User: Which surface of the bacterial glycine cleavage system H protein does this nanobody cover?

Target: MKYTEEHEWLLPDGDDLITVGITSHAAEQLGDVVFVELPEVGTEVSKDDEIVVIESVKAASDILAPLDGEIVEVNEALVDNPGKINDDPQGDAWFFKIKPADLSPMDDYMDDAGYKAFIS

Starting nanobody: QGQLVESGGGLVQPGGSLRLSCADAGDTFSTSSLAWYRQAPGKERELVARIFIHDITDYADFVKGRFTISRDNAKSTLYLQMNSLKPEDTAMYYCARRERGHNLYTIEYWGQGTRVTVSA

Computed backbone of the complex, before any changes:
Amino acid sequence: MKYTEEHEWLLPDGDDLITVGITSHAAEQLGDVVFVELPEVGTEVSKDDEIVVIESVKAASDILAPLDGEIVEVNEALVDNPGKINDDPQGDAWFFKIKPADLSPMDDYMDDAGYKAFIS
Amino acid sequence: QGQLVESGGGLVQPGGSLRLSCADAGDTFSTSSLAWYRQAPGKERELVARIFIHDITDYADFVKGRFTISRDNAKSTLYLQMNSLKPEDTAMYYCARRERGHNLYTIEYWGQGTRVTVSA
């Protein structure tokens, strides 16, 4: 699992896909999430495009695309139940799956130890 | 940069009503969370009401159903309908726009305020 400075977790899965969500640290800092807007399946994105909107009692934040690629799946359950992001941010509350154009940027992202040091 | 201009304040008797307006010349009005705050002399600024990006509303406990926040995205205008006004509602009223950020960061822009005075 890899982590970004934008508090995203990135999990490679078996079909050249990356599953993306936000960390438990990010969910705790946001507080109660009241709204999420997910990208449309089939959207082509570039790294750093604003692709998810999240709003909580404390903040309004965009989630940026971690890689160039195509959005192939979104977790529609979050639209009806945004509070799941607070309950299980690094498990069931994944946001989207992306098919990256190039996996090489993954090498530059933090591992668990790097991310733990980043947020301390 | 925000250009937030409040209006509609004035002197009113207890039990009266006022409608506050906040015109926003910024181009992010429809994609922003918006709020009314107030500050009485010698007190800290406090939230009165917020309307989130997707039009969910939140009110301070002291409002108790007397005030209604709304917006008109076509006119880029935020409103506060204030009914059953009490002397303790006397304050400077400010509108604020919460910009979406990244990395859990949020910027708020503030207007100059409009004065509400409730006295017999």
């Amino acid at each position: 699992m890899k982590y970004t400075e934008e508090h995203e977790w990135l999990l490679p899965d078996g079909d050249d896909l990356i599953t993306v969500g936000i960390t438990s640290h990010a969910a705790e800092q946001l507080g109660d999430v009241v709204f999420v807007e997910l990208p449309e399946v089939g959207t082509e994105v570039s790294k750093d495009d604003e692709i998810v909107v999240i709003e909580s009692v404390k903040a309004a934040s965009d989630i940026l695309a971690p890689l160039d690629g195509e959005i192939v799946e979104v977790n529609e359950a979050l639209v009806d139940n945004p509070g799941k992001i607070n309950d299980d941010p690094q498990g069931d509350a994944w946001f989207f799956k992306i098919k990256p154009a190039d996996l090489s940027p993954m090498d530059d992202y933090m591992d668990d130890a790097g991310y733990k040091a980043f947020i301390s | 940069q925000g250009q937030l201009v409040e209006s509609g304040g004035g002197l009113v008797q207890p039990g009266g009503s006022l409608r506050l307006s906040c015109a926003d010349a910024g181009d992010t009005f429809s994609t922003s969370s918006l709020a009314w705050y107030r500050q009485a002399p010698g007190k800290e600024r406090e939230l009165v009401a917020r309307i989130f990006i997707h039009d969910i509303t939140d009110y301070a406990d002291f409002v108790k159903g007397r005030f209604t926040i709304s917006r008109d995205n076509a006119k880029s205008t935020l409103y506060l309908q204030m009914n059953s006004l009490k002397p303790e509602d006397t304050a400077m009223y400010y509108c604020a726009r919460r910009e979406r950020g990244h990395n859990l960061y949020t910027i708020e822009y503030w207007g100059q305020g409009t004065r509400v005075t409730v006295s017999a």

Advisor: The modelled site centres on target strand and loop residues from V53 to L64, together with V34 and F35, the E5 to H7 segment, and helical A26, Q29 and L30. All structures and binding outcomes here come from computation, not experiment. Numbering is sequential along each chain, with no antibody scheme.

User: With the start as the incumbent, what does the CDR1 mutation S33I do?

Advisor: The start has no reliable pose, so the contacts of S33 are unknown. Isoleucine is predicted to weaken binding. This candidate cannot be placed reliably either, so no contacts explain the result.

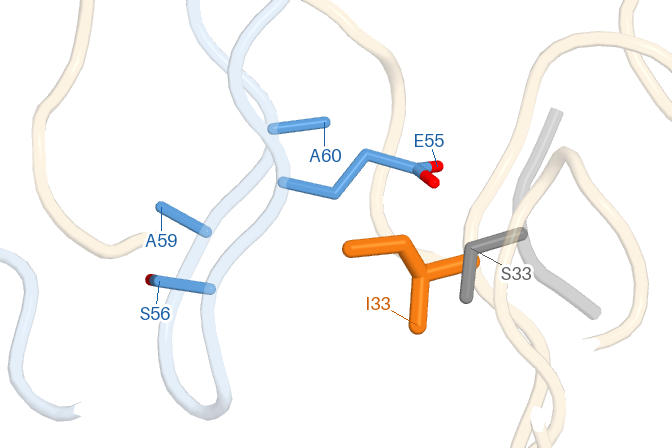
S33I is shown near target E55, S56, A59 and A60, with the old side chain gray, the new one orange and target residues blue. Each close-up shows one of several predicted models, with close polar atoms joined by dashes; the description keeps to bonds found in a majority of the models.

User: What about R98G in CDR3?

Advisor: The partners of R98 are likewise unknown in the start. Removing its side chain is predicted to weaken binding, and the pose remains too uncertain to say why.

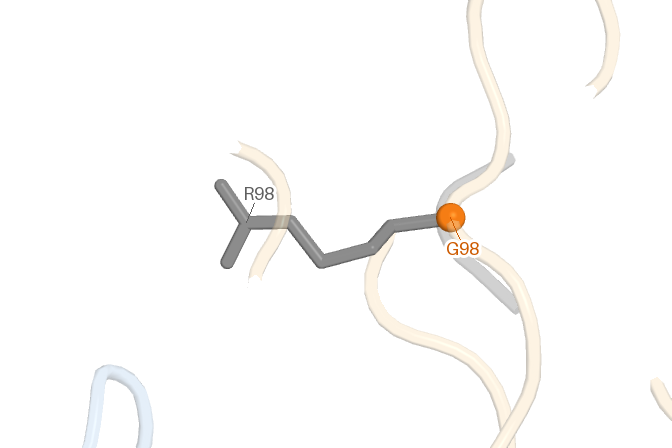
R98G is shown with the old binder laid onto the new pose and no target residue close enough to draw.

User: And H54G in CDR2?

Advisor: H54 has no assignable contacts. Glycine is predicted to strengthen binding greatly, and this candidate becomes the incumbent. The nanobody now has a defined pose, with G54 just grazing target F35. Glycine may let the loop take a shape that histidine hinders.

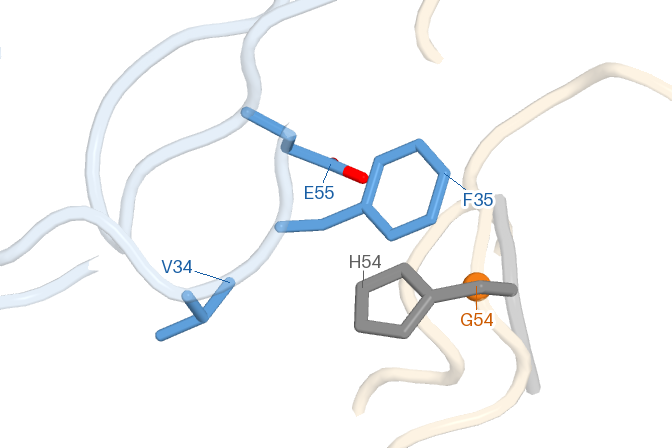
H54G is shown with target V34, F35 and E55.

User: How does F52R, also in CDR2, fare?

Advisor: F52 rests against target V34, E55 and V57. Arginine is predicted to weaken binding sharply, leaving no dependable pose. A flexible, charged side chain probably replaces the ring poorly beside these valines, even with a glutamate nearby.

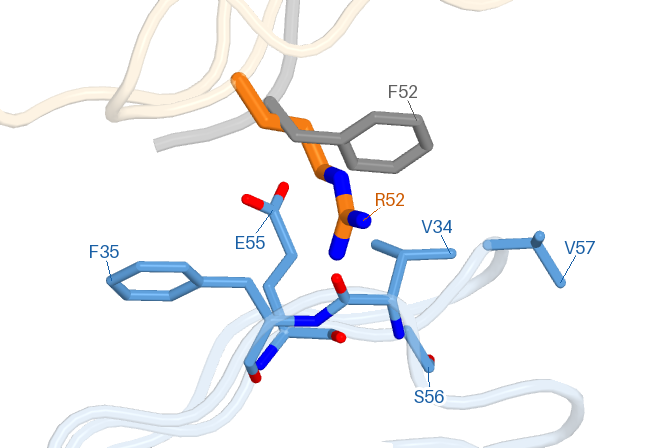
F52R is laid onto the earlier pose beside target V34, F35, E55, S56 and V57.

User: What happens with T106S in CDR3?

Advisor: T106 touches target A59 and hydrogen-bonds to the A60 backbone. The mutation is predicted to strengthen binding substantially and joins H54G in the incumbent. Serine keeps that bond and packs against A60, while the backbone hydrogen bond to target S61 passes from binder G101 to L104. Losing a methyl group may let CDR3 settle better.

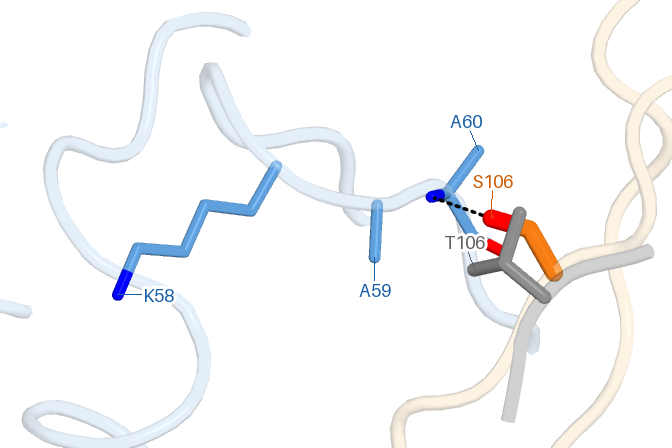
T106S is shown with target K58, A59 and A60.

User: What does F52E do?

Advisor: It removes the ring lying against target V34, E55 and V57, and is predicted to weaken binding severely. No reliable pose remains. Lost packing and repulsion from E55 are both plausible causes.

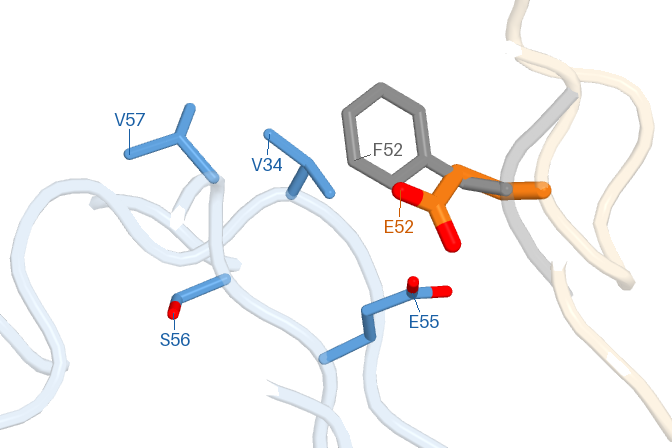
F52E is laid onto the earlier pose beside target V34, E55, S56 and V57.

User: And N103W in CDR3?

Advisor: N103 sits against target E6. Tryptophan is predicted to weaken binding. It reaches target H7 and A26, and its backbone bonds to S61. However, binder L104 loses its own contacts with H7 and S61, and binder H102 leaves target L64. The large ring seems to displace its neighbours.

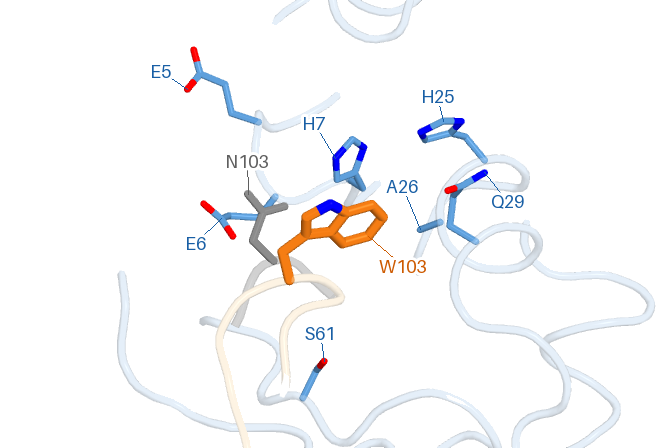
N103W is shown with target residues including E6, H7, A26 and S61.

User: How about F52Y?

Advisor: F52 contacts target V34, E55 and V57. Adding a hydroxyl is predicted to strengthen binding, so the incumbent becomes F52Y+H54G+T106S. Tyrosine preserves aromatic packing against V34 and E55, though not V57. These contacts do not explain the gain.

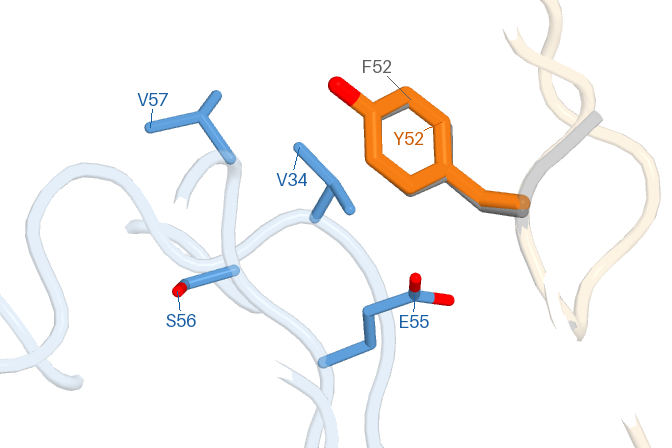
F52Y is shown with target V34, E55, S56 and V57.

User: What follows from R50L in CDR2?

Advisor: R50 makes only glancing contact with target E55. Leucine is predicted to weaken binding greatly, and the pose becomes uncertain. So light a contact hardly accounts for that, although arginine might offset the nearby negative charge or support the binder's loops.

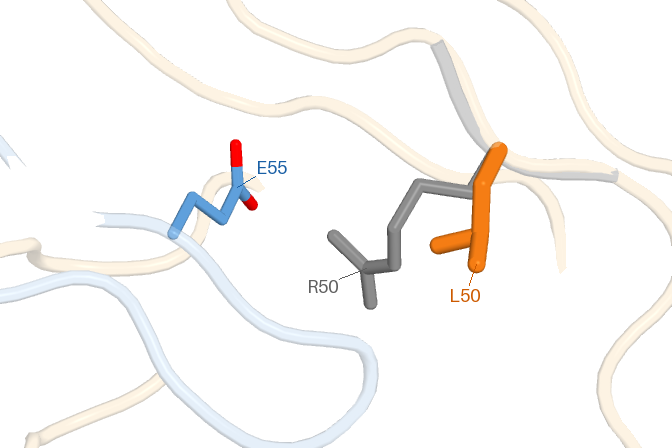
R50L is laid onto the earlier pose beside target E55.

User: And Y52V?

Advisor: Y52 lies against target V34 and E55. This candidate is predicted to weaken binding markedly. Valine still touches both, but binder N103 loses a hydrogen bond to target H7. Hydrophobicity alone seems insufficient, and a broad ring may help seat the whole nanobody.

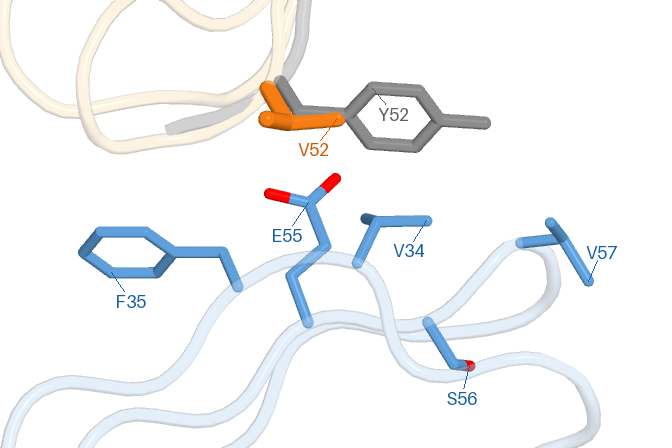
Y52V is shown with target V34, F35, E55, S56 and V57.

User: What does G101T do in CDR3?

Advisor: G101 hydrogen-bonds to target D62, backbone to backbone. Threonine is predicted to leave binding about the same, and the incumbent stays. Its backbone bonds to both D62 and target A60. Binder N103 gains a backbone bond to target S61 but loses its contacts with E6 and H7, so gains and losses may cancel.

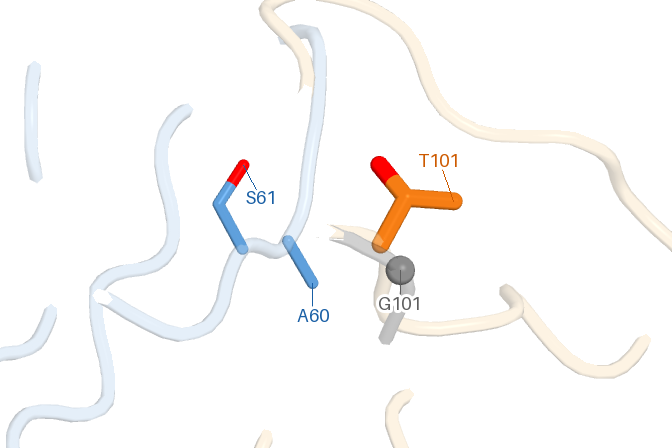
G101T is shown with target A60 and S61.

User: How does G54K compare?

Advisor: G54 only brushes target F35. Lysine is predicted to weaken binding, despite packing against F35 and forming a salt bridge with target E37. Those additions apparently fail to repay the loss of glycine's backbone freedom.

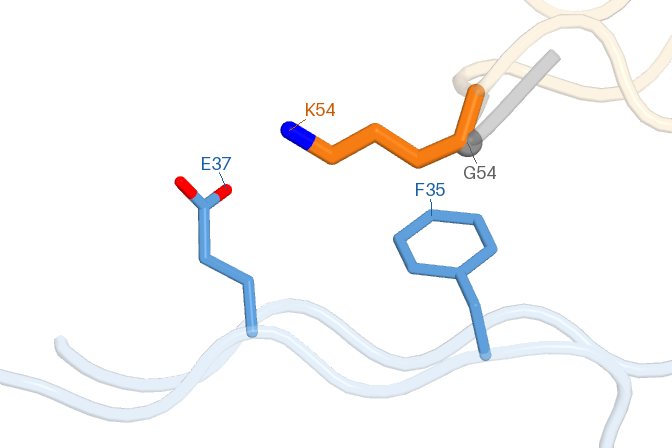
G54K is shown with target F35 and E37.

User: What about R98M?

Advisor: In the incumbent, R98 forms a salt bridge with target E55, hydrogen-bonds to the backbone of S56, V57 and K58, and rests on A59 and A60. Methionine is predicted to weaken binding drastically, with no trustworthy pose. It offers length but lacks the charge and hydrogen-bond donors that probably secure this target loop.

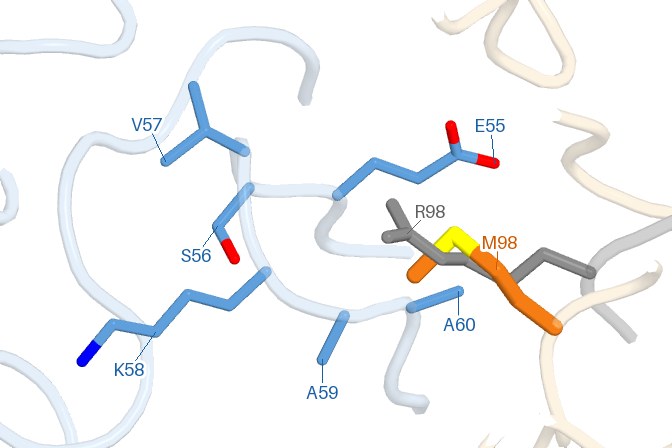
R98M is shown with target E55 through A60.

User: And Y52R?

Advisor: The tyrosine ring covers target V34 and E55. Exchanging it for arginine is predicted to weaken binding greatly, and the nanobody can no longer be placed reliably. As with F52R, the likely cause is lost aromatic packing.

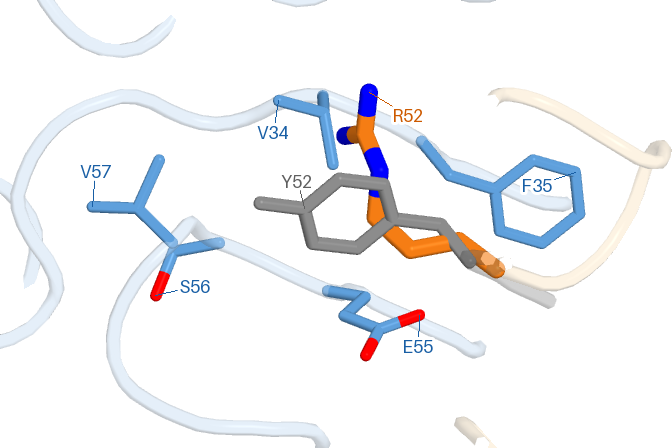
Y52R is laid onto the earlier pose beside target V34, F35, E55, S56 and V57.

User: What happens with L104F in CDR3?

Advisor: L104 nestles against target H7, A26, Q29 and L30, with a backbone bond to S61. Predicted binding is essentially unchanged, so leucine stays. Phenylalanine trades Q29 for target I22 and I63, while binder N103 loses its hydrogen bonds to target E6 and H7. The extra hydrophobic packing may just balance that loss.

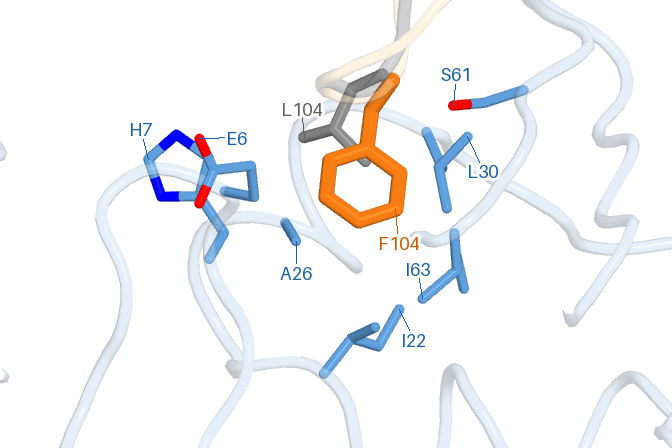
L104F is shown with target E6, H7, I22, A26, L30, S61 and I63.

User: How does S33D fare?

Advisor: In the incumbent, S33 hydrogen-bonds to target E55. Aspartate is predicted to weaken binding severely, and no clear pose emerges. It would put a negative charge beside E55 in place of a hydroxyl donor, probably turning attraction into repulsion.

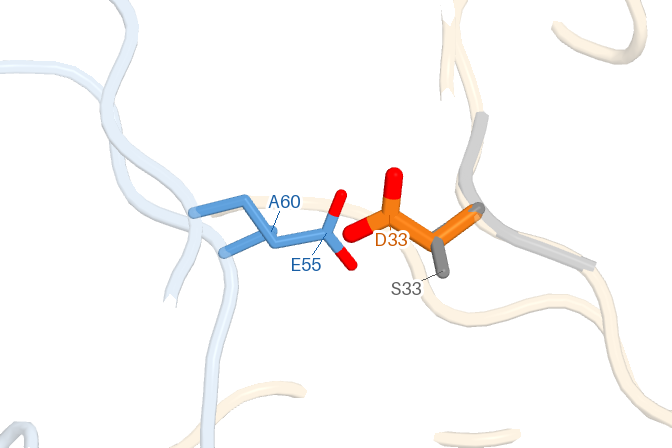
S33D is laid onto the earlier pose beside target E55 and A60.

User: And G54S?

Advisor: G54 lightly touches target F35. Serine is predicted to weaken binding by a large margin. It packs against F35, but binder I53 loses that contact, and binder R98 loses its bonds to target E55 and S56. Since serine, lysine and histidine all trail glycine, backbone shape may matter more here than side-chain size.

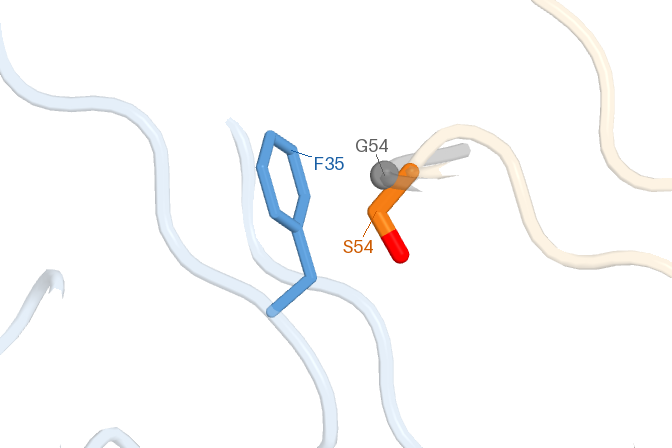
G54S is shown with target F35.

User: What does S106D do?

Advisor: S106 touches target A60 and hydrogen-bonds to its backbone. The mutation is predicted to weaken binding. Aspartate contacts target K58 instead, while binder R100 loses target S61 and binder N103 loses target E6. A carboxylate cannot donate a hydrogen bond as the hydroxyl can, which may unseat CDR3.

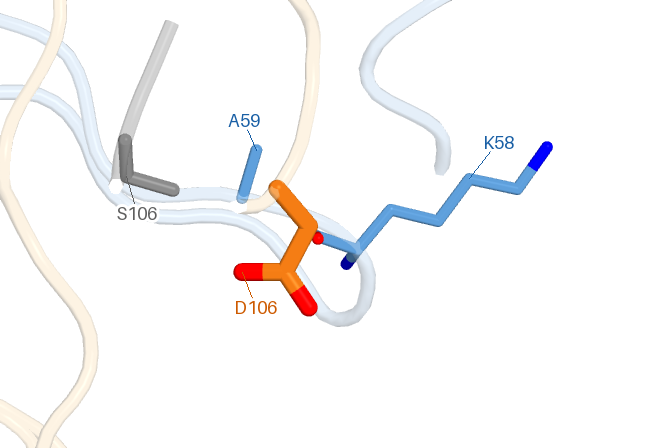
S106D is shown near target K58 and A59, with the old binder laid onto the new pose.

User: What about I53E in CDR2?

Advisor: I53 leans on target F35 and E55, and its backbone hydrogen-bonds to E55. Glutamate is predicted to weaken binding. It keeps F35 but loses E55 and lies close to target E37, where like charges probably repel.

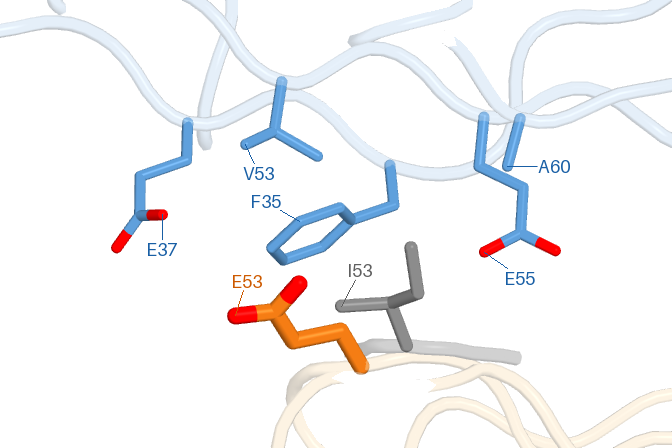
I53E is shown with target F35, E37, V53, E55 and A60.

User: Which candidate is best overall?

Advisor: It is F52Y+H54G+T106S, which is predicted to bind far more strongly than the start and has a confidently modelled interface.

Its sequence: QGQLVESGGGLVQPGGSLRLSCADAGDTFSTSSLAWYRQAPGKERELVARIYIGDITDYADFVKGRFTISRDNAKSTLYLQMNSLKPEDTAMYYCARRERGHNLYSIEYWGQGTRVTVSA

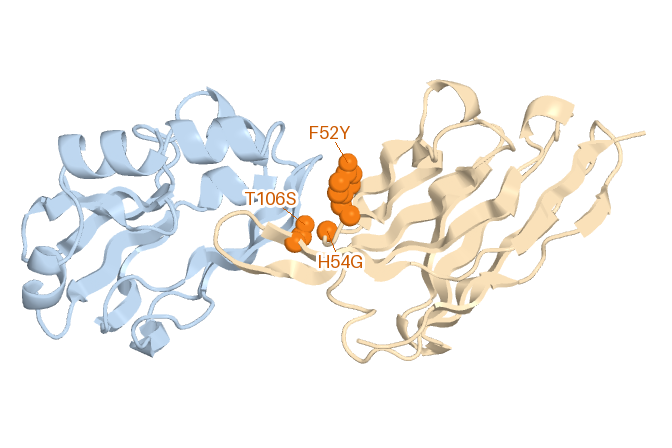
The whole final complex shows the target in pale blue and the binder in pale orange, with side chains that differ from the start as orange spheres.

User: What does this target want from a binder?

Advisor: The predictions favor positive charge and hydrogen-bond donors around target E55, supplied by binder R98, S33 and, less directly, R50. In CDR2 they favor an aromatic ring at 52, preferably tyrosine, hydrophobic I53 against target F35, and glycine at 54.

In CDR3 they favor a small hydroxyl side chain at 106 and leucine or phenylalanine at 104 against the target's helical residues. Binder N103 bonds to target E6 and H7, while the backbone of binder G101 pairs with target D62. Binder R100 also forms a salt bridge with D62, though no candidate tests its importance.

They disfavor acidic residues at binder positions 33, 52, 53 and 106, nonaromatic replacements at 52, tryptophan at 103, and loss of the arginine at 50 or 98. They also give little reason to add a contact when it costs a neighbouring residue its own.